The target is an Smr domain-containing protein, possibly a single domain of it. The site examined here spans a helix, a strand and nearby loops.

Target sequence: MNKYIQKPQCIIDLHGYTVSDTEEVLSELIAENQYSHVRIITGKGLNSENGPVLGDFVKAYLNRRNIRYNQSKIQDGGEGALEVFLSSKN

Starting binder, a 90-residue minibinder: QYDTKKDVANLKIAIAIAEEGKKKGESRKAARIAFKYASNMTNPEAKKNARRNLLKLIIKPAKGPPTPKEQAELTAKEIKDLKALLKKIQ

Predicted structure:
Amino acid sequence: MNKYIQKPQCIIDLHGYTVSDTEEVLSELIAENQYSHVRIITGKGLNSENGPVLGDFVKAYLNRRNIRYNQSKIQDGGEGALEVFLSSKN
Amino acid sequence: QYDTKKDVANLKIAIAIAEEGKKKGESRKAARIAFKYASNMTNPEAKKNARRNLLKLIIKPAKGPPTPKEQAELTAKEIKDLKALLKKIQ
């Protein structure tokens, strides 16, 4: 067992969601505060159904709340995914 | 101040959607839709309970995709918990 590798504890796929539905899920995820590292899949819309609006919304949402995130590596979703880091017990 | 009739109606709809999703092998998609109805509930404790149960169905474990059987078992468990919540607030 390798407990020192920082991998997401869960992956939440929000591609295809409306902005309103996305906000509700993000709100509950943060309030639950059960995860310190979440990968959020937003899709990018270059050749997808979702378009870039959702990714931009999620970034803005996280920025307003001072929640740290990084772009996912290409193998983990690239521009269509974010690595989100929540305080241990926010 | 809570609207119990609204809460019961929304929770019943969320449960029905989750049950239909389980039958079709589309539990995660159904849970995304059901989460919207749970979010309309007015009782904050009931809303939190319902949303957290549905969030567990929306989340994909980082270890890899669950088998269809594993997903069905998790979905059945969360539906049971939502029905218990419904009984409590009726």

The target's helical part of the site is acidic, with D21, E24, E28 and E32 set among V25, S27, L29 and A31. The strand contributes C10, I11, I12 and D13, and the loops add P8, Q9, G16, Y17, T18 and Y35.

All structures and binding outcomes are computed, and none has been measured. Each step is compared with the parent sequence, meaning the best design up to that point. The first parent is the starting binder, which cannot be placed on the target with confidence.

Step 1 introduces L55W into helix 3 of the binder and produces a loss in predicted binding. Tryptophan is much bulkier than leucine, but neither version has a reliable position on the target, so contacts cannot explain the loss. L55 is retained.

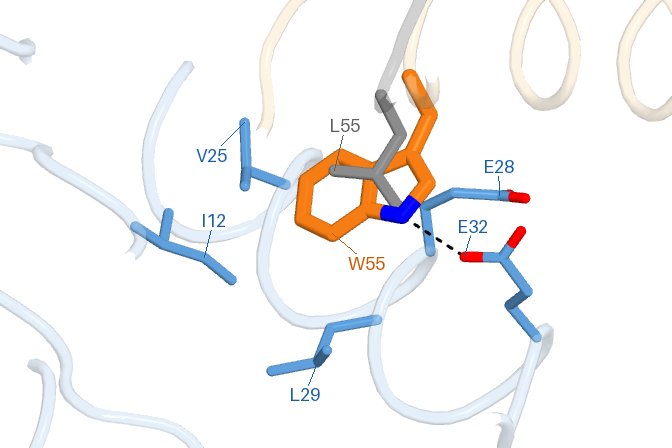
L55W is shown near target I12, V25, E28, L29 and E32, with the old side chain gray, the new one orange and target residues blue. Dashes in these pictures mark polar contacts in a single prediction; the text follows the consensus of the predictions, so the two can differ.

In step 2, the pair K36R and I59W registers a drop in predicted affinity. The first mutation keeps a positive charge in helix 2, and the second puts a large aromatic group in a binder loop. The complex remains uncertain, and the two effects cannot be separated. The parent sequence is unchanged.

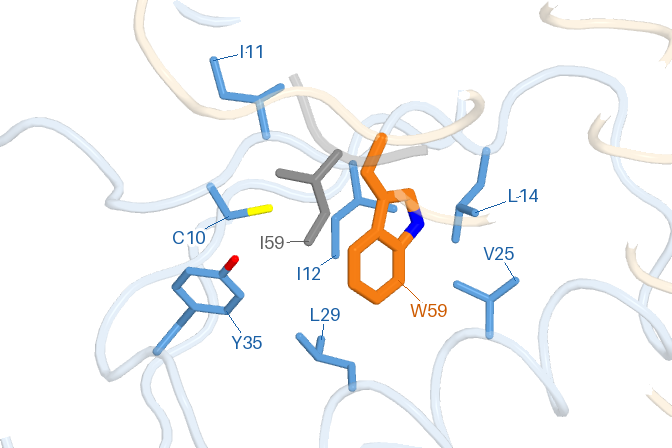
I59W is shown with target residues including C10, I12, L29 and Y35.

For the I59F and A62G variant of step 3, predicted affinity declines. Both mutations lie in the loop after binder helix 3, where one adds a ring and the other allows more backbone freedom. There is still no dependable binding geometry from which to read a cause, and the pair is set aside.

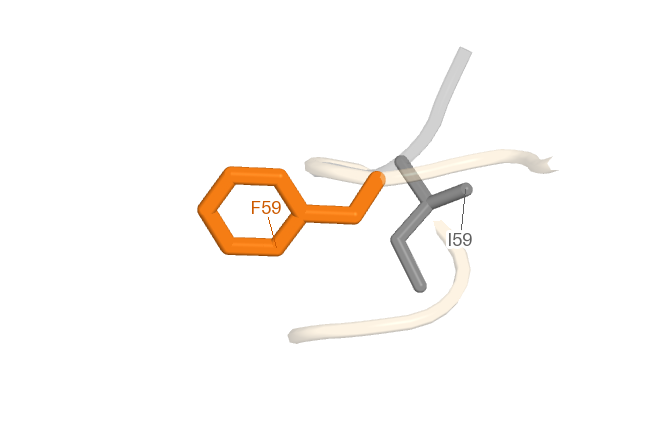
I59F is shown with the old binder laid onto the new pose and no target residue close enough to draw.

What R32N does to predicted binding in step 4 is weaken it. A long, positive side chain in binder helix 2 becomes a short, neutral amide. Losing charge could matter against an acidic site, but no trustworthy contacts support that inference. R32 stays.

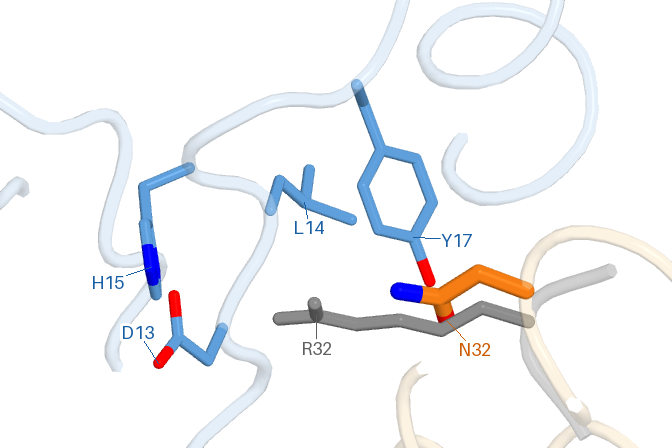
R32N is shown with target D13, L14, H15 and Y17.

With S39N present in step 5, the binder's hold on the target is expected to loosen. The mutation replaces a small hydroxyl in helix 2 with a larger amide. Placement is unresolved before and after, leaving the result unexplained, and the starting binder remains the parent sequence.

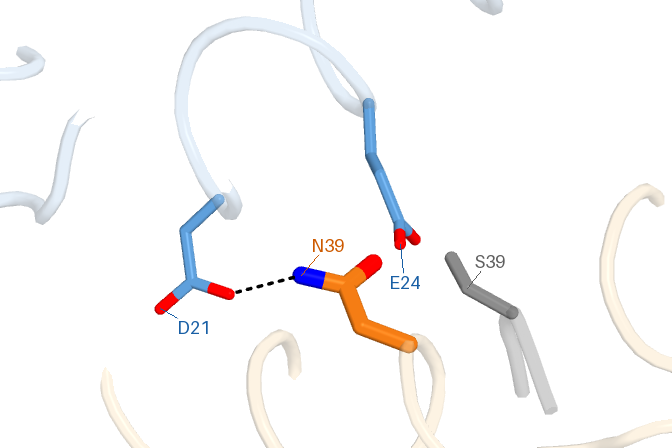
S39N is shown with target D21 and E24.

Introduced into the parent sequence in step 6, K60I produces a large gain in predicted binding. The binder now takes a well-defined position, in which loop residue I60 forms a backbone-to-backbone hydrogen bond with target I11 and rests against that residue. Isoleucine is nonpolar and favors an extended backbone, so it plausibly suits pairing with this hydrophobic stretch of strand better than lysine does. K60I is carried forward.

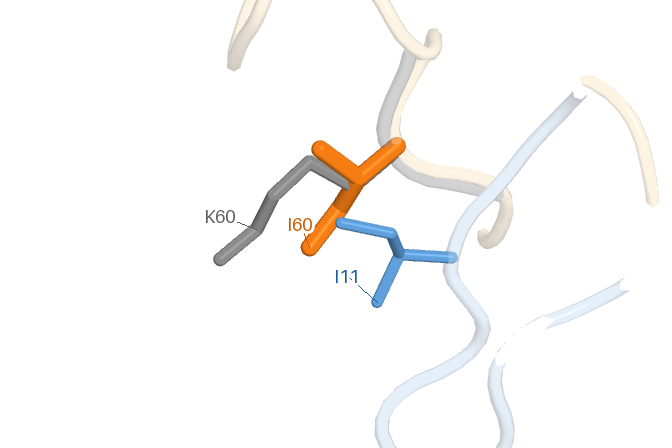
K60I is shown with target I11.

In step 7, R51Y registers a steep drop in predicted affinity. In the parent, R51 on helix 3 forms salt bridges with target E24 and E28, lies against E28, and hydrogen bonds to S27 and the E24 backbone. Tyrosine has neither the charge nor the spread of hydrogen bond donors to reproduce this network, which probably explains why the variant has no reliable placement. R51 is kept.

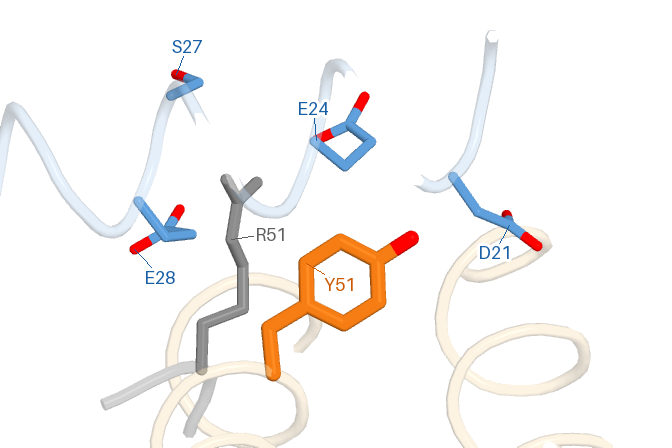
R51Y is shown with target D21, E24, S27 and E28.

For the L55A variant of step 8, predicted affinity declines sharply. Binder L55, on helix 3, sits against target L29, a nonpolar spot among the acidic residues. With alanine, the complex is no longer confidently modelled. A methyl group is probably too short to fill this space, and the loss with tryptophan in step 1, although on an earlier parent, suggests that bulk alone is not enough. Leucine stays.

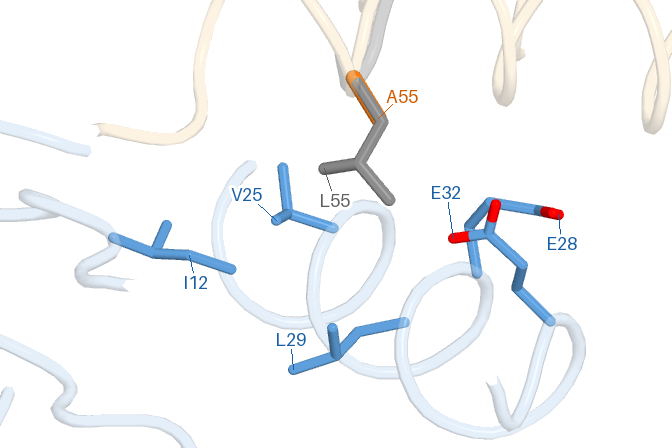
L55A is shown with the variant laid onto the earlier design's pose, near target I12, V25, E28, L29 and E32.

What K48H does to predicted binding in step 9 is strengthen it. K48, on binder helix 3, only grazes target E28, whereas histidine hydrogen bonds to it. Nearby, binder R52 gives up its salt bridge and packing with E28, along with a hydrogen bond to the target A31 backbone. The compact ring may offer E28 a better-positioned partner that outweighs these losses. K48H joins K60I in the parent sequence.

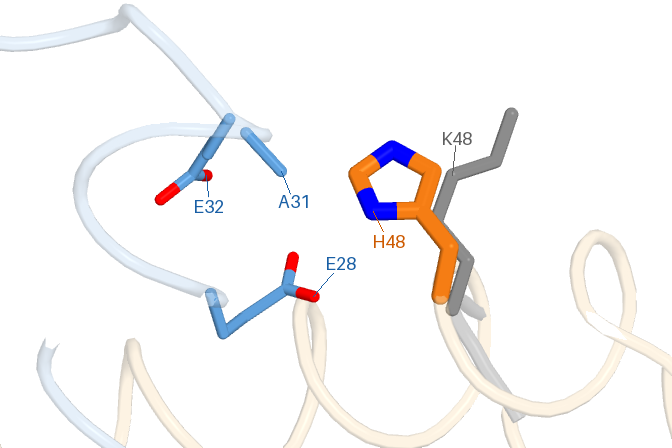
K48H is shown with target E28, A31 and E32.

When I60K restores the loop lysine in step 10, the binder's modelled hold loosens greatly. K60 keeps the backbone hydrogen bond and packing with target I11 and even adds a salt bridge to D13, so the contacts alone do not explain the loss. Together with step 6, the result suggests that a branched, nonpolar side chain is worth more here than a charge pair. I60 is retained.

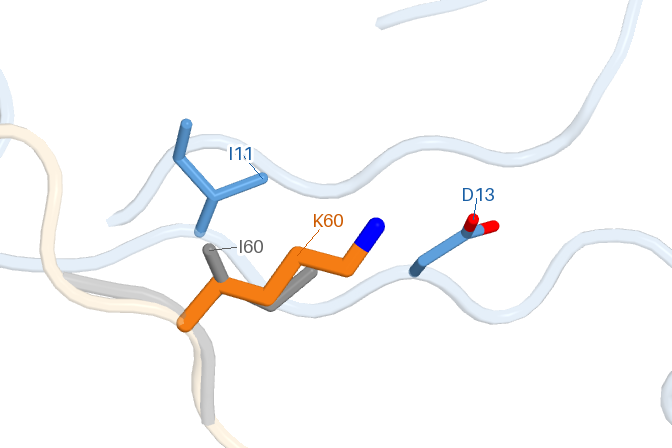
I60K is shown with target I11 and D13.

Introduced together in step 11, F35I and I58V produce a large loss in predicted binding. In the parent, F35 on helix 2 lies across target E24, V25 and E28, while I58 on helix 3 has only marginal contact with I12 and Y17. Both side chains shrink, and the binder's position becomes uncertain. Removal of the ring is a plausible cause, but the step isolates neither mutation, and both are dropped.

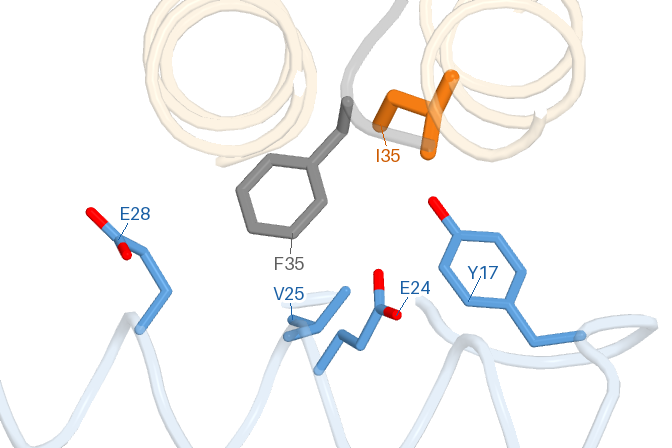
F35I is shown with target Y17, E24, V25 and E28.

In step 12, F35Y sends predicted affinity far down. The mutation adds only a hydroxyl to the binder ring that covers target E24, V25 and E28, yet no dependable complex remains. The ring may fit too closely against valine and the glutamate carbon chains to accommodate an extra polar group. The parent sequence keeps F35.

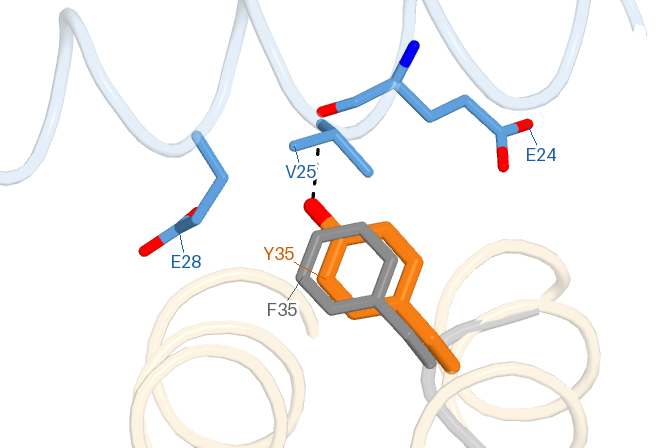
F35Y is shown with target E24, V25 and E28.

For the H48V variant of step 13, predicted affinity declines. The valine side chain cannot hydrogen bond and merely brushes target E28, while binder R52 regains its salt bridge and packing with that glutamate. Lysine and valine thus give similar contact patterns and both rank below histidine, supporting the inference that the hydrogen bond from position 48 is useful. H48 stays.

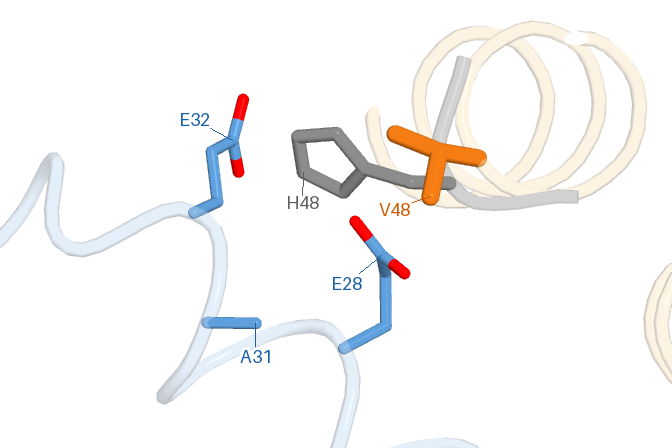
H48V is shown with target E28, A31 and E32.

What I58D does to predicted binding in step 14 is weaken it severely. Isoleucine at this helix 3 position only skims target I12 and Y17. Aspartate hydrogen bonds to Y17, and binder R32 gains a hydrogen bond to the target D13 backbone. These additions may fail to repay the cost of placing a negative charge beside nonpolar I12 on an already acidic surface. The mutation is not kept.

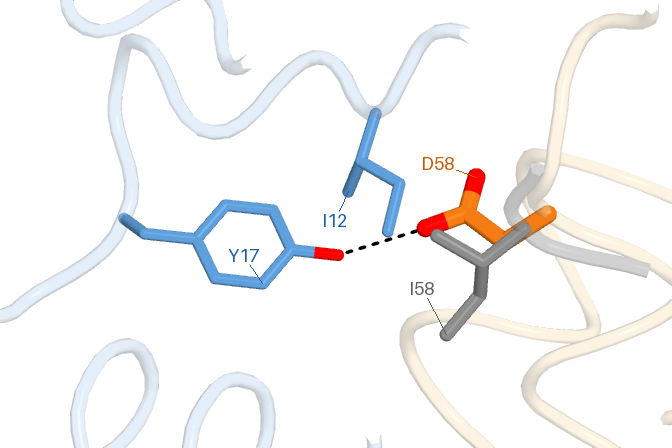
I58D is shown with target I12 and Y17.

With R32Y present in step 15, the binder's hold is predicted to stay about the same. R32, on helix 2, hydrogen bonds to target Y17 and the H15 backbone and leans against Y17. Tyrosine preserves the packing and hydrogen bonds to the D13 backbone instead. One set of polar contacts appears to substitute for the other, and the parent sequence retains R32.

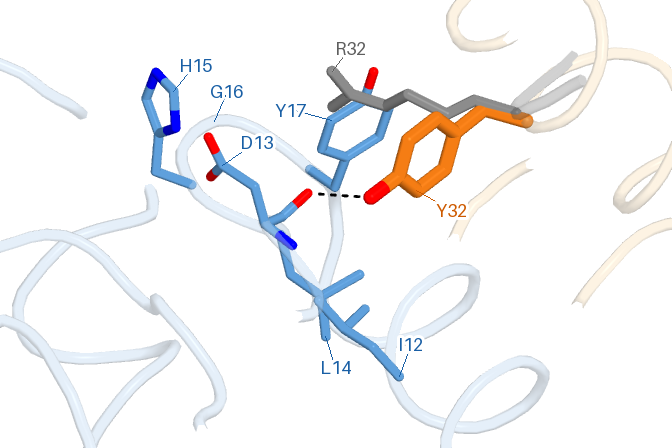
R32Y is shown with target I12, D13, L14, H15, G16 and Y17.

Introduced into the parent sequence in step 16, K56R produces essentially no net change in predicted binding. On binder helix 3, a glancing contact with target E32 becomes a salt bridge. Such a pair can contribute little when both partners must give up interactions with water, which may be the case here. K56 remains.

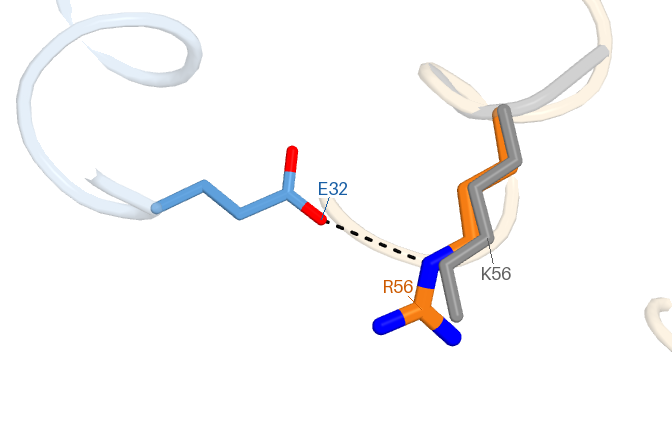
K56R is shown with target E32.

In step 17, the helix 3 pair R51K and I58Y registers a large fall in predicted affinity. K51 keeps the salt bridge and backbone hydrogen bond with target E24 and lies against E24 and E28, but lacks arginine's E28 salt bridge and S27 hydrogen bond. Y58 makes fuller contact with target I12, and binder K47 gains a salt bridge to E24. The thinner network at 51, the added bulk at 58, or both could be responsible. Neither mutation is carried forward.

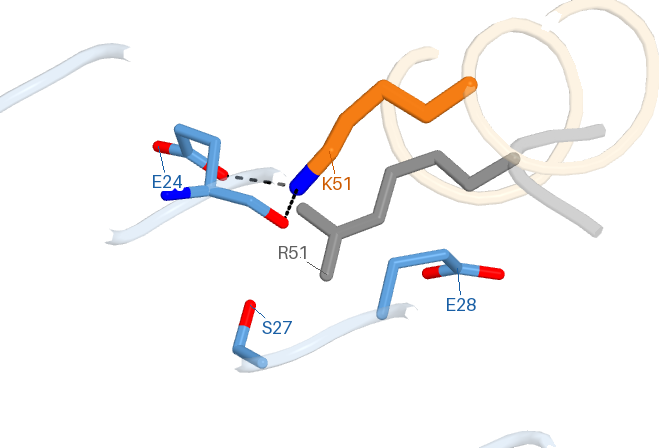
R51K is shown with target E24, S27 and E28.

For the K36R and R52K variant of step 18, predicted affinity improves. On binder helix 2, R36 keeps the salt bridge to target D21 without the packing that lysine makes there. On helix 3, K52 rests against target E32 as arginine does. Binder R32 also gains a hydrogen bond to the target G16 backbone. These small shifts do not clearly explain the gain, and neither mutation can be credited alone. Both enter the parent sequence.

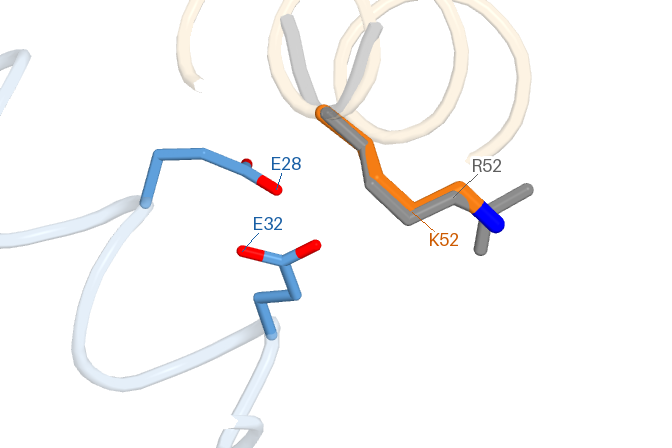
R52K is shown with target E28 and E32.

What A16R does to predicted binding in step 19 is leave it much as it is. Neither alanine nor arginine at this position in binder helix 1 makes a persistent contact with the target, so the added charge probably finds no partner. A16 is retained.

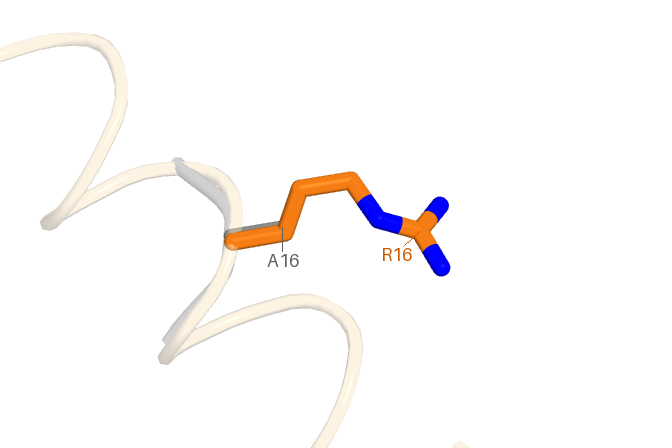
A16R is shown with no target residue close enough to draw.

The best design overall is the step 18 variant, which carries K36R, K48H, R52K and K60I. It ranks far above the starting binder in predicted binding, and its interface is modelled with confidence.

Final sequence: QYDTKKDVANLKIAIAIAEEGKKKGESRKAARIAFRYASNMTNPEAKHNARKNLLKLIIIPAKGPPTPKEQAELTAKEIKDLKALLKKIQ

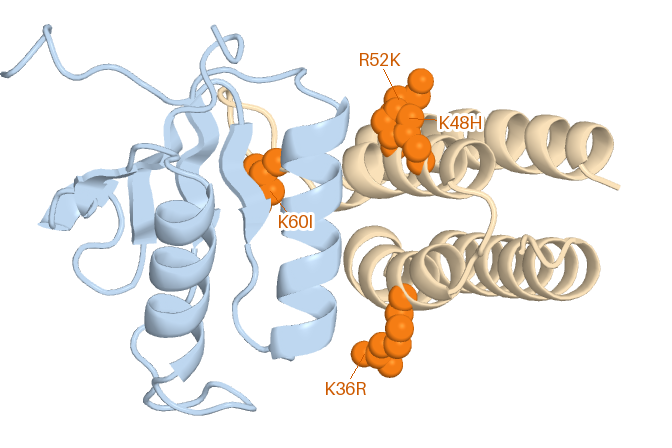
The whole final complex is shown with the target pale blue, the binder pale orange and the side chains that differ from the start as orange spheres.

Against the target's acidic helix, the predictions favor well-placed hydrogen bond donors and positive charges around closely fitting nonpolar residues. Binder position 51 is best served by arginine, which reaches target E24, S27 and E28 together, and position 48 by histidine directed at E28. The nonpolar contacts favor phenylalanine at binder position 35, over target E24, V25 and E28, and leucine at 55, against E28 and L29. Binder R36 and K52 are favored as a pair, facing target D21 and E32, while binder S39 lies against E24.

Along the target strand, the predictions favor a hydrophobic binder loop, with I60 pairing its backbone with target I11, I59 nestled against C10, I12 and Y35, and A62 beside Q9. There is more latitude elsewhere in the binder: position 32 accepts arginine or tyrosine against target Y17, position 56 accepts lysine or arginine, and position 16 accepts alanine or arginine.

The predictions disfavor lysine at binder position 60, aspartate at 58, tyrosine at 35 or 51, alanine at 55, and valine or lysine at 48. An added salt bridge or hydrogen bond does not by itself raise predicted affinity for this target, and at positions 58 and 60 isoleucine ranks far above the charged residues that supply one.